The target is the bacterial molybdopterin synthase catalytic subunit.

Target sequence: MAALVEKVKKHPDYRKAGMILCHNGVVRETSSDGKTPVAGLVVTVDHEKLRQVIEKHRQMPGIIEVLAEIAENRRLAVGDDIMFLVVAGDVRANVFNAMRSLLDEVKATVTAKKEEPA

Starting minibinder sequence: QIVRVTIDDPDEGWYDIFVVVKDDGIKNPRNEAEYEELIREIVNTFGPKLSKEKKEKAVEEGKEFTREYLKNQ

Predicted starting complex, target first:
């Protein structure tokens, strides 16, 4: 997370940023319905889609930078970080709109989760 | 400079939302009420399907985090 924020601060247009918003998704604990995650979770990433989605969101009104890091192709346990998303933009409303859209599209088109047996 | 809100939604997942505000920003939250407004907007935007009770819990946890963060500045 900190490294991504530092990359945003080095952006040539950083002075135009009014807000940096970060999302940190983690592997979920046992749900209230008693279902537990298996001993591991592996995430796969469609990198062509990721590139397209990032570029699309960089072009939204008021957006200065969009960055993503996703823990792919390795076993994750409960509490491990799945992904970090960072959006920087001129004003709160633009940043919130972009992050909401980015989260939805990344989950729908970029990532796939695969449970690993214990 | 940082607000943290934790969203725990069975359908949308478990995640943190962080806001890094610029230290010299005129639009930064200036008091407890303005921090709460930001926290509520985060909860409503990123946890819209949460029950009223879960939304208020997330808001209170975010406020507690911010108070503790500001004490240590």
């Amino acid at each position: 997370m900190a490294a991504l924020v530092e990359k945003v601060k080095k952006h040539p247009d950083y002075r135009k940023a009014g807000m940096i918003l970060c999302h940190n998704g983690v592997v979920r604990e046992t749900s209230s319905d008693g279902k537990t995650p298996v001993a591991g979770l592996v995430v796969t990433v469609d990198h062509e889609k990721l590139r397209q989605v990032i570029e699309k969101h960089r072009q939204m009104p008021g957006i200065i930078e969009v960055l993503a890091e996703i823990a792919e192709n390795r076993r994750l346990a409960v509490g491990d970080d799945i992904m970090f998303l960072v959006v920087a933009g001129d004003v709160r409303a633009n940043v919130f709109n972009a992050m909401r859209s980015l989260l939805d599209e990344v989950k729908a088109t970029v990532t796939a989760k695969k449970e690993e047996p214990a | 400079q940082i607000v943290r809100v934790t969203i725990d939604d069975p359908d949308e997942g478990w995640y943190d939302i962080f806001v890094v505000v610029k230290d010299d920003g005129i639009k930064n939250p200036r008091n407890e009420a303005e921090y709460e407004e930001l926290i509520r907007e985060i909860v409503n935007t990123f946890g819209p399907k949460l029950s009223k009770e879960k939304k208020e819990k997330a808001v209170e946890e975010g406020k507690e985090f911010t108070r503790e963060y500001l004490k240590n500045q």

All structures and effects on binding described here come from computation, not from measurement.

The first mutant, K27E, ranks higher than the starting design. The binder's loop residue Lys27 has no lasting contact with the target, whereas Glu27 lies against target Gly18, Met19, Val91 and Arg92, forming a salt bridge to Arg92 and a hydrogen bond to its backbone. An acid probably suits this spot because it complements the arginine. This mutant becomes the parent.

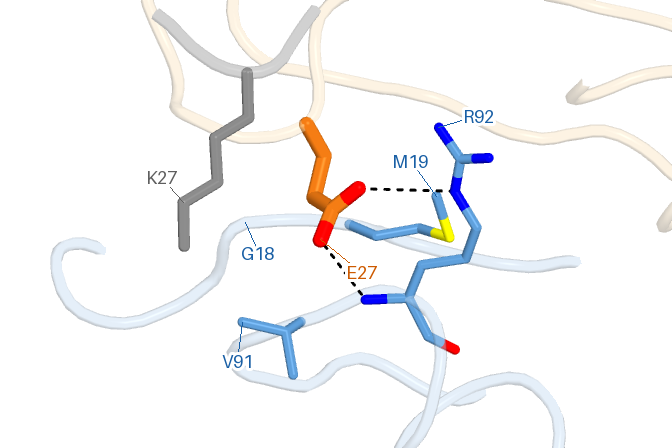
K27E beside target Gly18, Met19, Val91 and Arg92, with the old side chain gray, the new one orange and target residues blue. Here and below, any dashes link polar atoms that lie close in one sampled model; a bond that most other predictions lack is treated as absent in the text.

P10K leaves computed binding about the same. In this binder loop, proline only grazes target Arg28 and Ser32, and lysine only grazes Arg28, adding no firm interaction. The parent keeps Pro10.

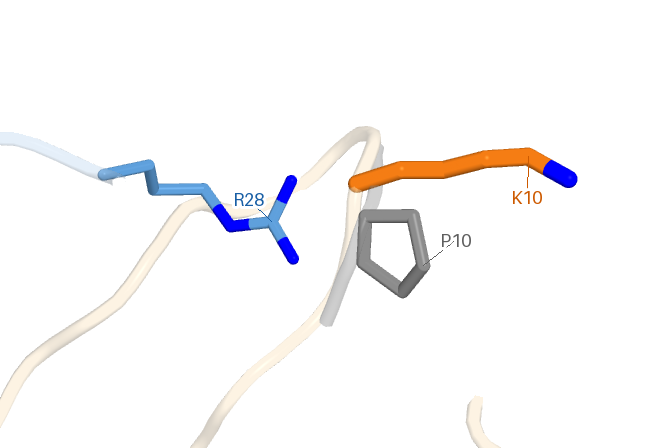
P10K near target Arg28.

The loop substitution D9N ranks level with the parent. Neither side chain does more than brush target Arg28, yet the pose shifts. Binder Trp14 leaves target Val26 for Ile82, Met83 and Lys107, and the backbone of binder Glu12 loses its hydrogen bond to target Lys107. The gains and losses may cancel, and Asp9 stays.

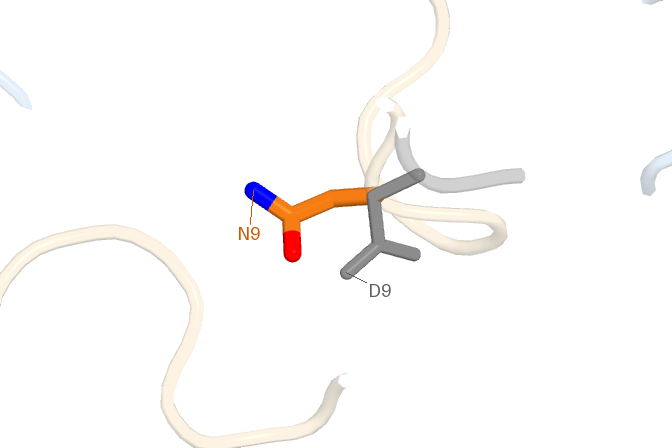
D9N, with no target residue close enough to be drawn.

E27R is predicted to diminish binding. Arginine gives up the glutamate's salt bridge and hydrogen bond to target Arg92 and only skims Gly18, Asp90 and Val91. Binder Glu12 and Leu38 also lose contacts with target Lys107 and Phe96, respectively. Both lysine and arginine trail glutamate here, suggesting that positive charge is poorly placed beside Arg92. Glu27 is retained.

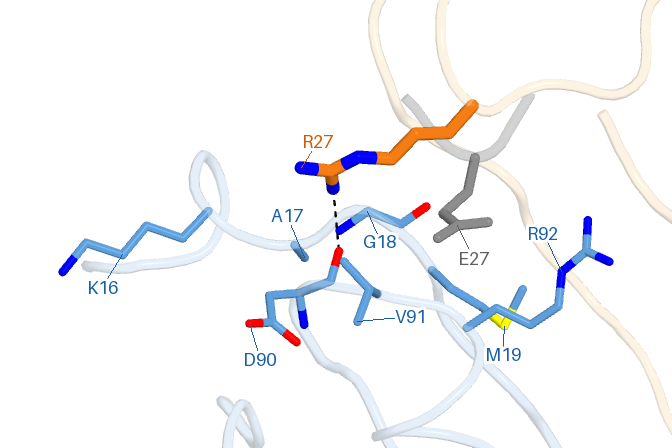
E27R among target residues including Gly18, Asp90, Val91 and Arg92.

With V21S, in the binder's second strand, predicted binding hardly moves. Valine has only marginal contact with target Gly18 and Met19, and serine has none that persists, so there seems little to lose. A few contacts change elsewhere, with binder Trp14 gaining target Val27 and binder Val19 losing target Met19. The substitution is not kept.

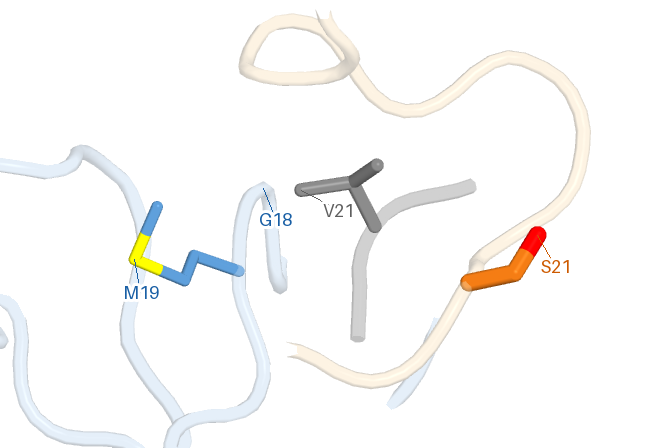
V21S near target Gly18 and Met19.

F46Y, in the binder's first helix, is predicted to destabilize the complex. Both rings nestle among target Leu21, Phe96, Met99, Arg100 and Leu103, and tyrosine adds a hydrogen bond to the backbone of Phe96. Burying a hydroxyl in this largely hydrophobic patch may cost more than that bond repays. Phe46 stays.

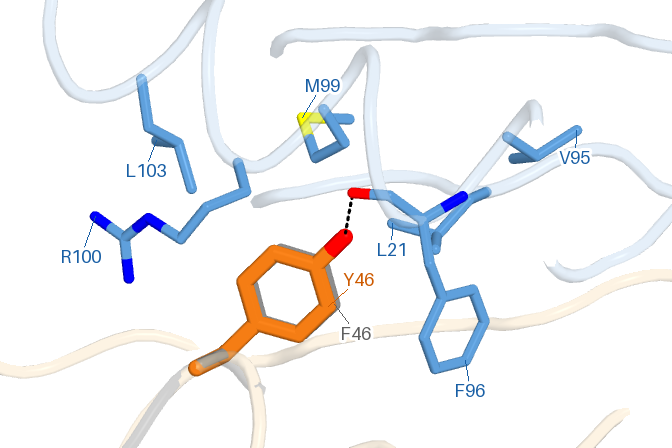
F46Y against target Leu21, Val95, Phe96, Met99, Arg100 and Leu103.

By the score, D16Q is on a par with the parent. Either residue in this strand position pairs with target Asn24 through the backbone, an interaction that needs no particular side chain. Target Arg28 gains a hydrogen bond to the backbone of binder Asp9 and loses contact with binder Trp14. The parent is unchanged.

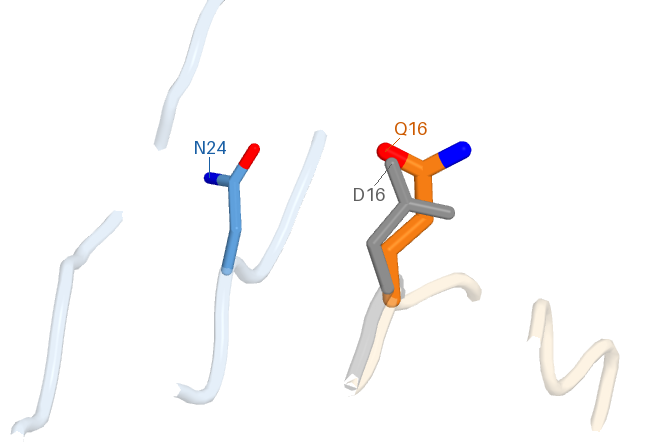
D16Q beside target Asn24.

V21L makes no appreciable difference to the ranking. The larger leucine finds no stable contact where valine brushes target Gly18 and Met19. Binder Glu27 loses its packing and its hydrogen bond with target Arg92, apparently at little cost. Val21 remains.

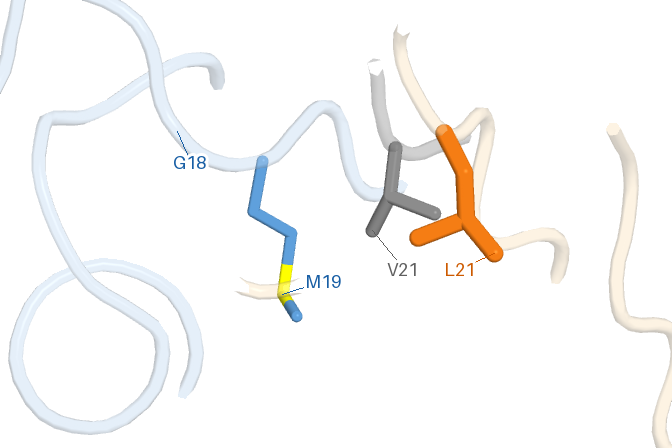
V21L near target Gly18 and Met19.

Computed binding holds steady with F18M. Methionine preserves the strand's backbone hydrogen bond and packing with target Cys22, and it also reaches target Met1. In this pose a flexible hydrophobic side chain seems to serve as well as the ring, and the parent keeps Phe18.

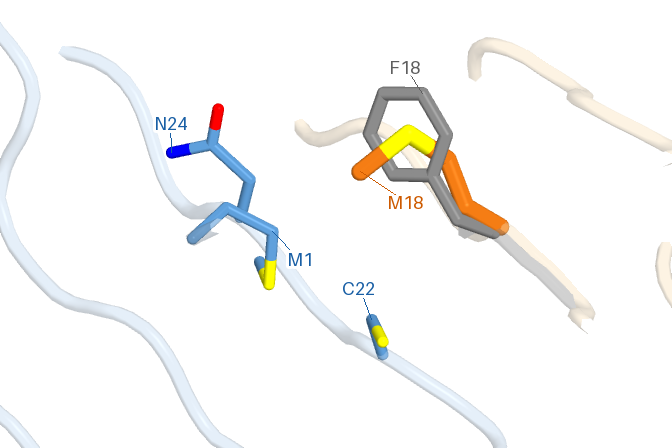
F18M with target Met1, Cys22 and Asn24.

The E41S mutant ranks about the same as the parent. Glu41, on the binder's first helix, rests on target Arg92 and Phe96 and forms a salt bridge with the arginine, while serine scarcely reaches either. Binder Glu37 picks up a salt bridge to Arg92, which may compensate. Glu41 is retained.

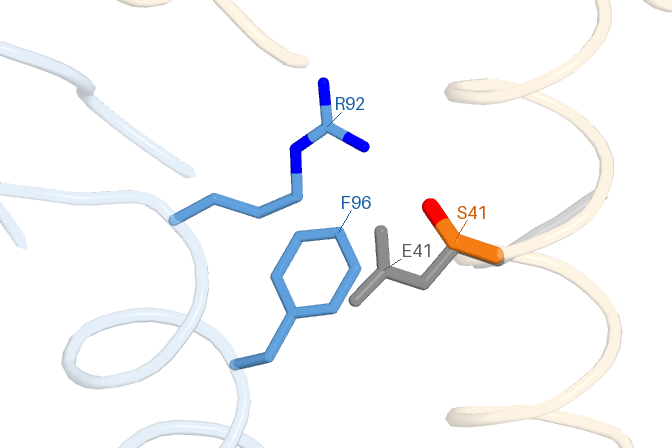
E41S beside target Arg92 and Phe96.

With D16S, computed binding goes up sharply. The aspartate's backbone pairing with target Asn24 gives way to a serine that touches and hydrogen bonds to target His23. The pose shifts, moving binder Trp14 from target Val26 onto Ile82, Met83 and Lys107. D9N moves Trp14 similarly without benefit, and D16Q removes the same charge without benefit, so the gain may depend on a small polar side chain fitting against His23. This mutant is the new parent.

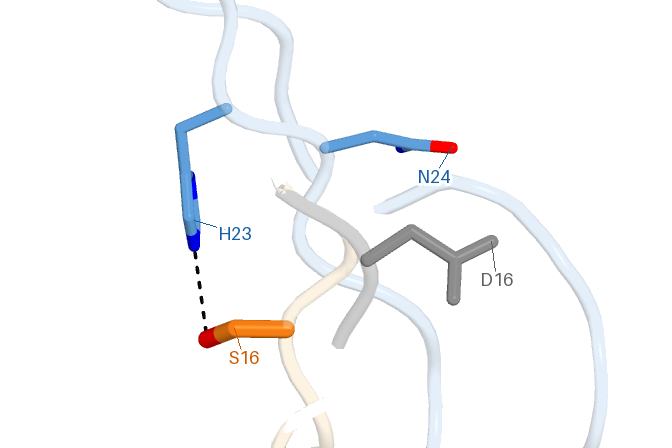
D16S with target His23 and Asn24, the old binder laid onto the new pose.

E41D has essentially no effect on predicted binding. Although shorter, aspartate still forms the salt bridge to target Arg92 and still leans on Phe96, which probably explains the tie. The substitution is not carried forward.

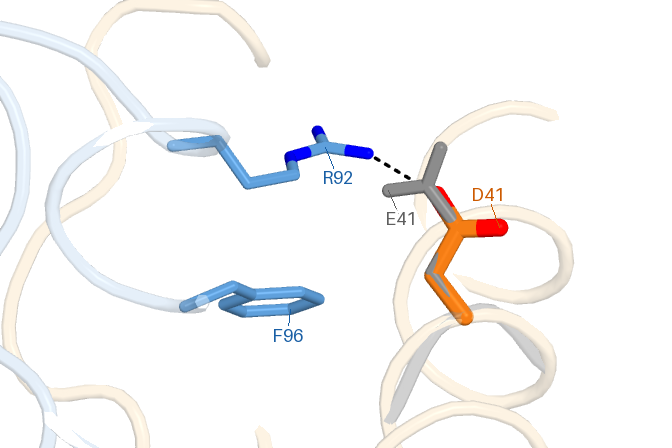
E41D beside target Arg92 and Phe96.

P10D is predicted to boost binding. Where proline only grazes target Arg28, aspartate hydrogen bonds to it through its own backbone and forms a salt bridge with target Lys107. Among other changes, binder Gly13 gains backbone pairing with Arg28, and binder Glu12 loses its salt bridge to Lys107. An acid plausibly suits these basic neighbors, and the lack of gain from lysine fits that reading, although lysine was tried in the earlier pose. Asp10 joins the parent.

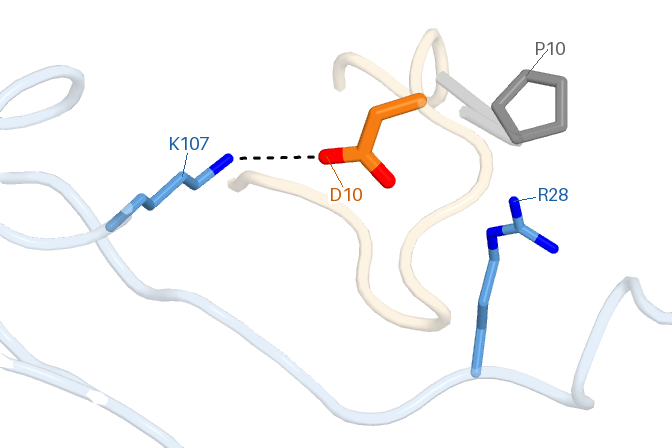
P10D with target Arg28 and Lys107.

W14Y ranks alongside the parent. Tryptophan covers target Gly25, Ile82, Met83 and Lys107, while tyrosine contacts Ile82, Lys107 and Lys113 and hydrogen bonds to Lys107. Binder Asp10 switches its salt bridge from target Lys107 to Arg28. The new polar contact may offset the smaller ring, and Trp14 stays.

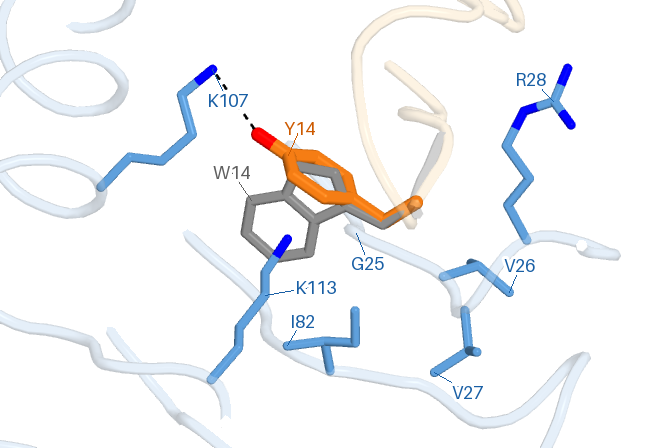
W14Y among target residues including Gly25, Ile82, Lys107 and Lys113.

With F18S, computed binding goes down sharply. In the current pose, binder Phe18 sits on target Leu21, His23 and Leu103. Serine loses all of this packing and makes a backbone hydrogen bond with target Cys22. The pose shifts, returning binder Trp14 to target Val26 and breaking contacts made by binder Asp10, Glu12 and Gly13. The ring appears to anchor the newer pose, a role that F18M, made in the older one, did not test. Phe18 is kept.

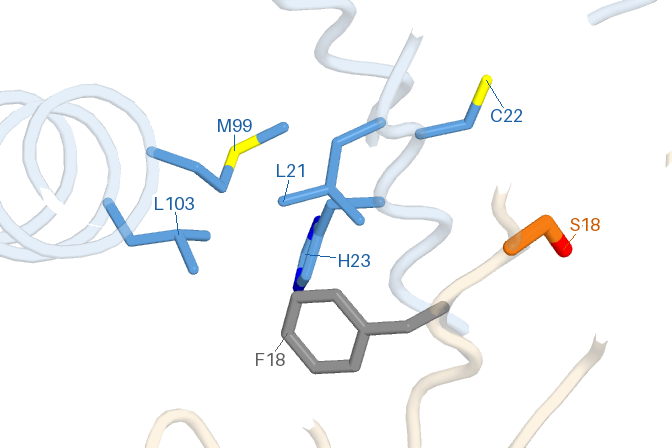
F18S with target Leu21, Cys22, His23, Met99 and Leu103.

D23E is neither superior nor inferior by the score. Both acids, at the end of the binder's second strand, form a salt bridge with target Arg92, while the packing moves from target Met19 to Arg92 itself. The shared charge may matter more than the length. Asp23 remains.

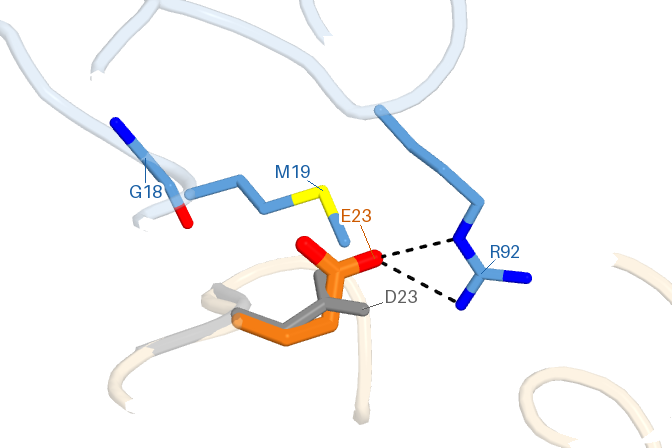
D23E near target Gly18, Met19 and Arg92.

The predicted stability of the complex is little changed by V19Y. The backbone hydrogen bond to target Cys22 persists and the ring adds no packing, suggesting that this position now contributes mainly through its main chain. Binder Asp10 trades target Lys107 for Arg28 as its salt bridge partner. The parent keeps Val19.

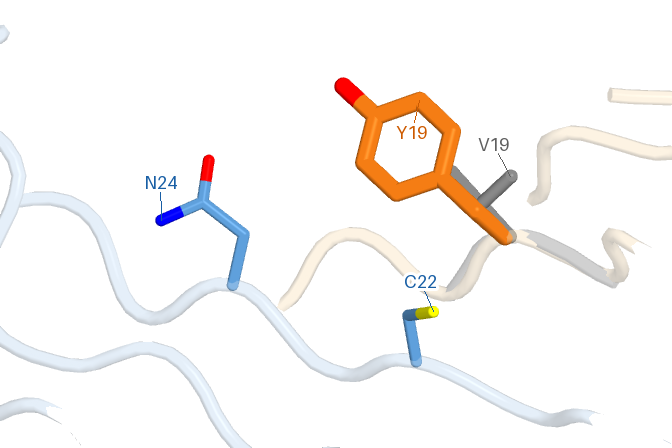
V19Y beside target Cys22 and Asn24.

For D24S, the ranking stays about where it is. Both loop residues lie against target Gly18 and pair with it backbone to backbone, so the carboxylate appears dispensable. The substitution is not adopted.

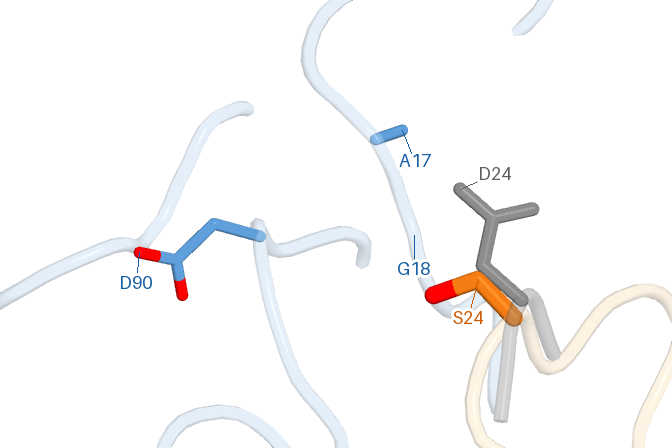
D24S near target Ala17, Gly18 and Asp90.

The best design carries K27E, D16S and P10D. It ranks far higher than the starting design, and its interface is predicted with confidence.

Final sequence: QIVRVTIDDDDEGWYSIFVVVKDDGIENPRNEAEYEELIREIVNTFGPKLSKEKKEKAVEEGKEFTREYLKNQ

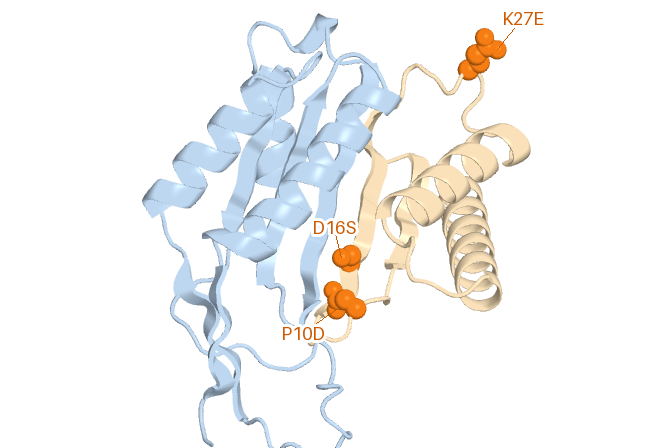
The whole final complex, with the target pale blue, the binder pale orange and the side chains from K27E, D16S and P10D as orange spheres.

The predictions favor a binder that lays a strand along target Gly18 to Arg28. In the preferred pose, binder Tyr15, Ile17, Val19 and Val21 pair with the backbones of target Val26, Asn24, Cys22 and Ile20, a register one residue away from the starting one. That pose goes with a small polar serine at binder position 16 against target His23, a bulky hydrophobic residue at 18 on target Leu21 and Leu103, and tryptophan or tyrosine at 14 by target Ile82 and Lys107. From the binder's helix, Phe46 fills the hydrophobic patch around target Phe96 and Met99, with binder Ile42 and Thr45 also covering Phe96.

Acids are favored at both ends of this core. Binder Asp10 faces target Arg28 and Lys107, and binder Asp23 and Glu41 face target Arg92, where either acid length is tolerated. Binder Glu27 helps in the earlier pose, though it is not among the final design's steady contacts. The predictions argue against a positive charge at binder position 27, a hydroxyl on the ring at 46 and, most strongly, a small polar residue in place of Phe18.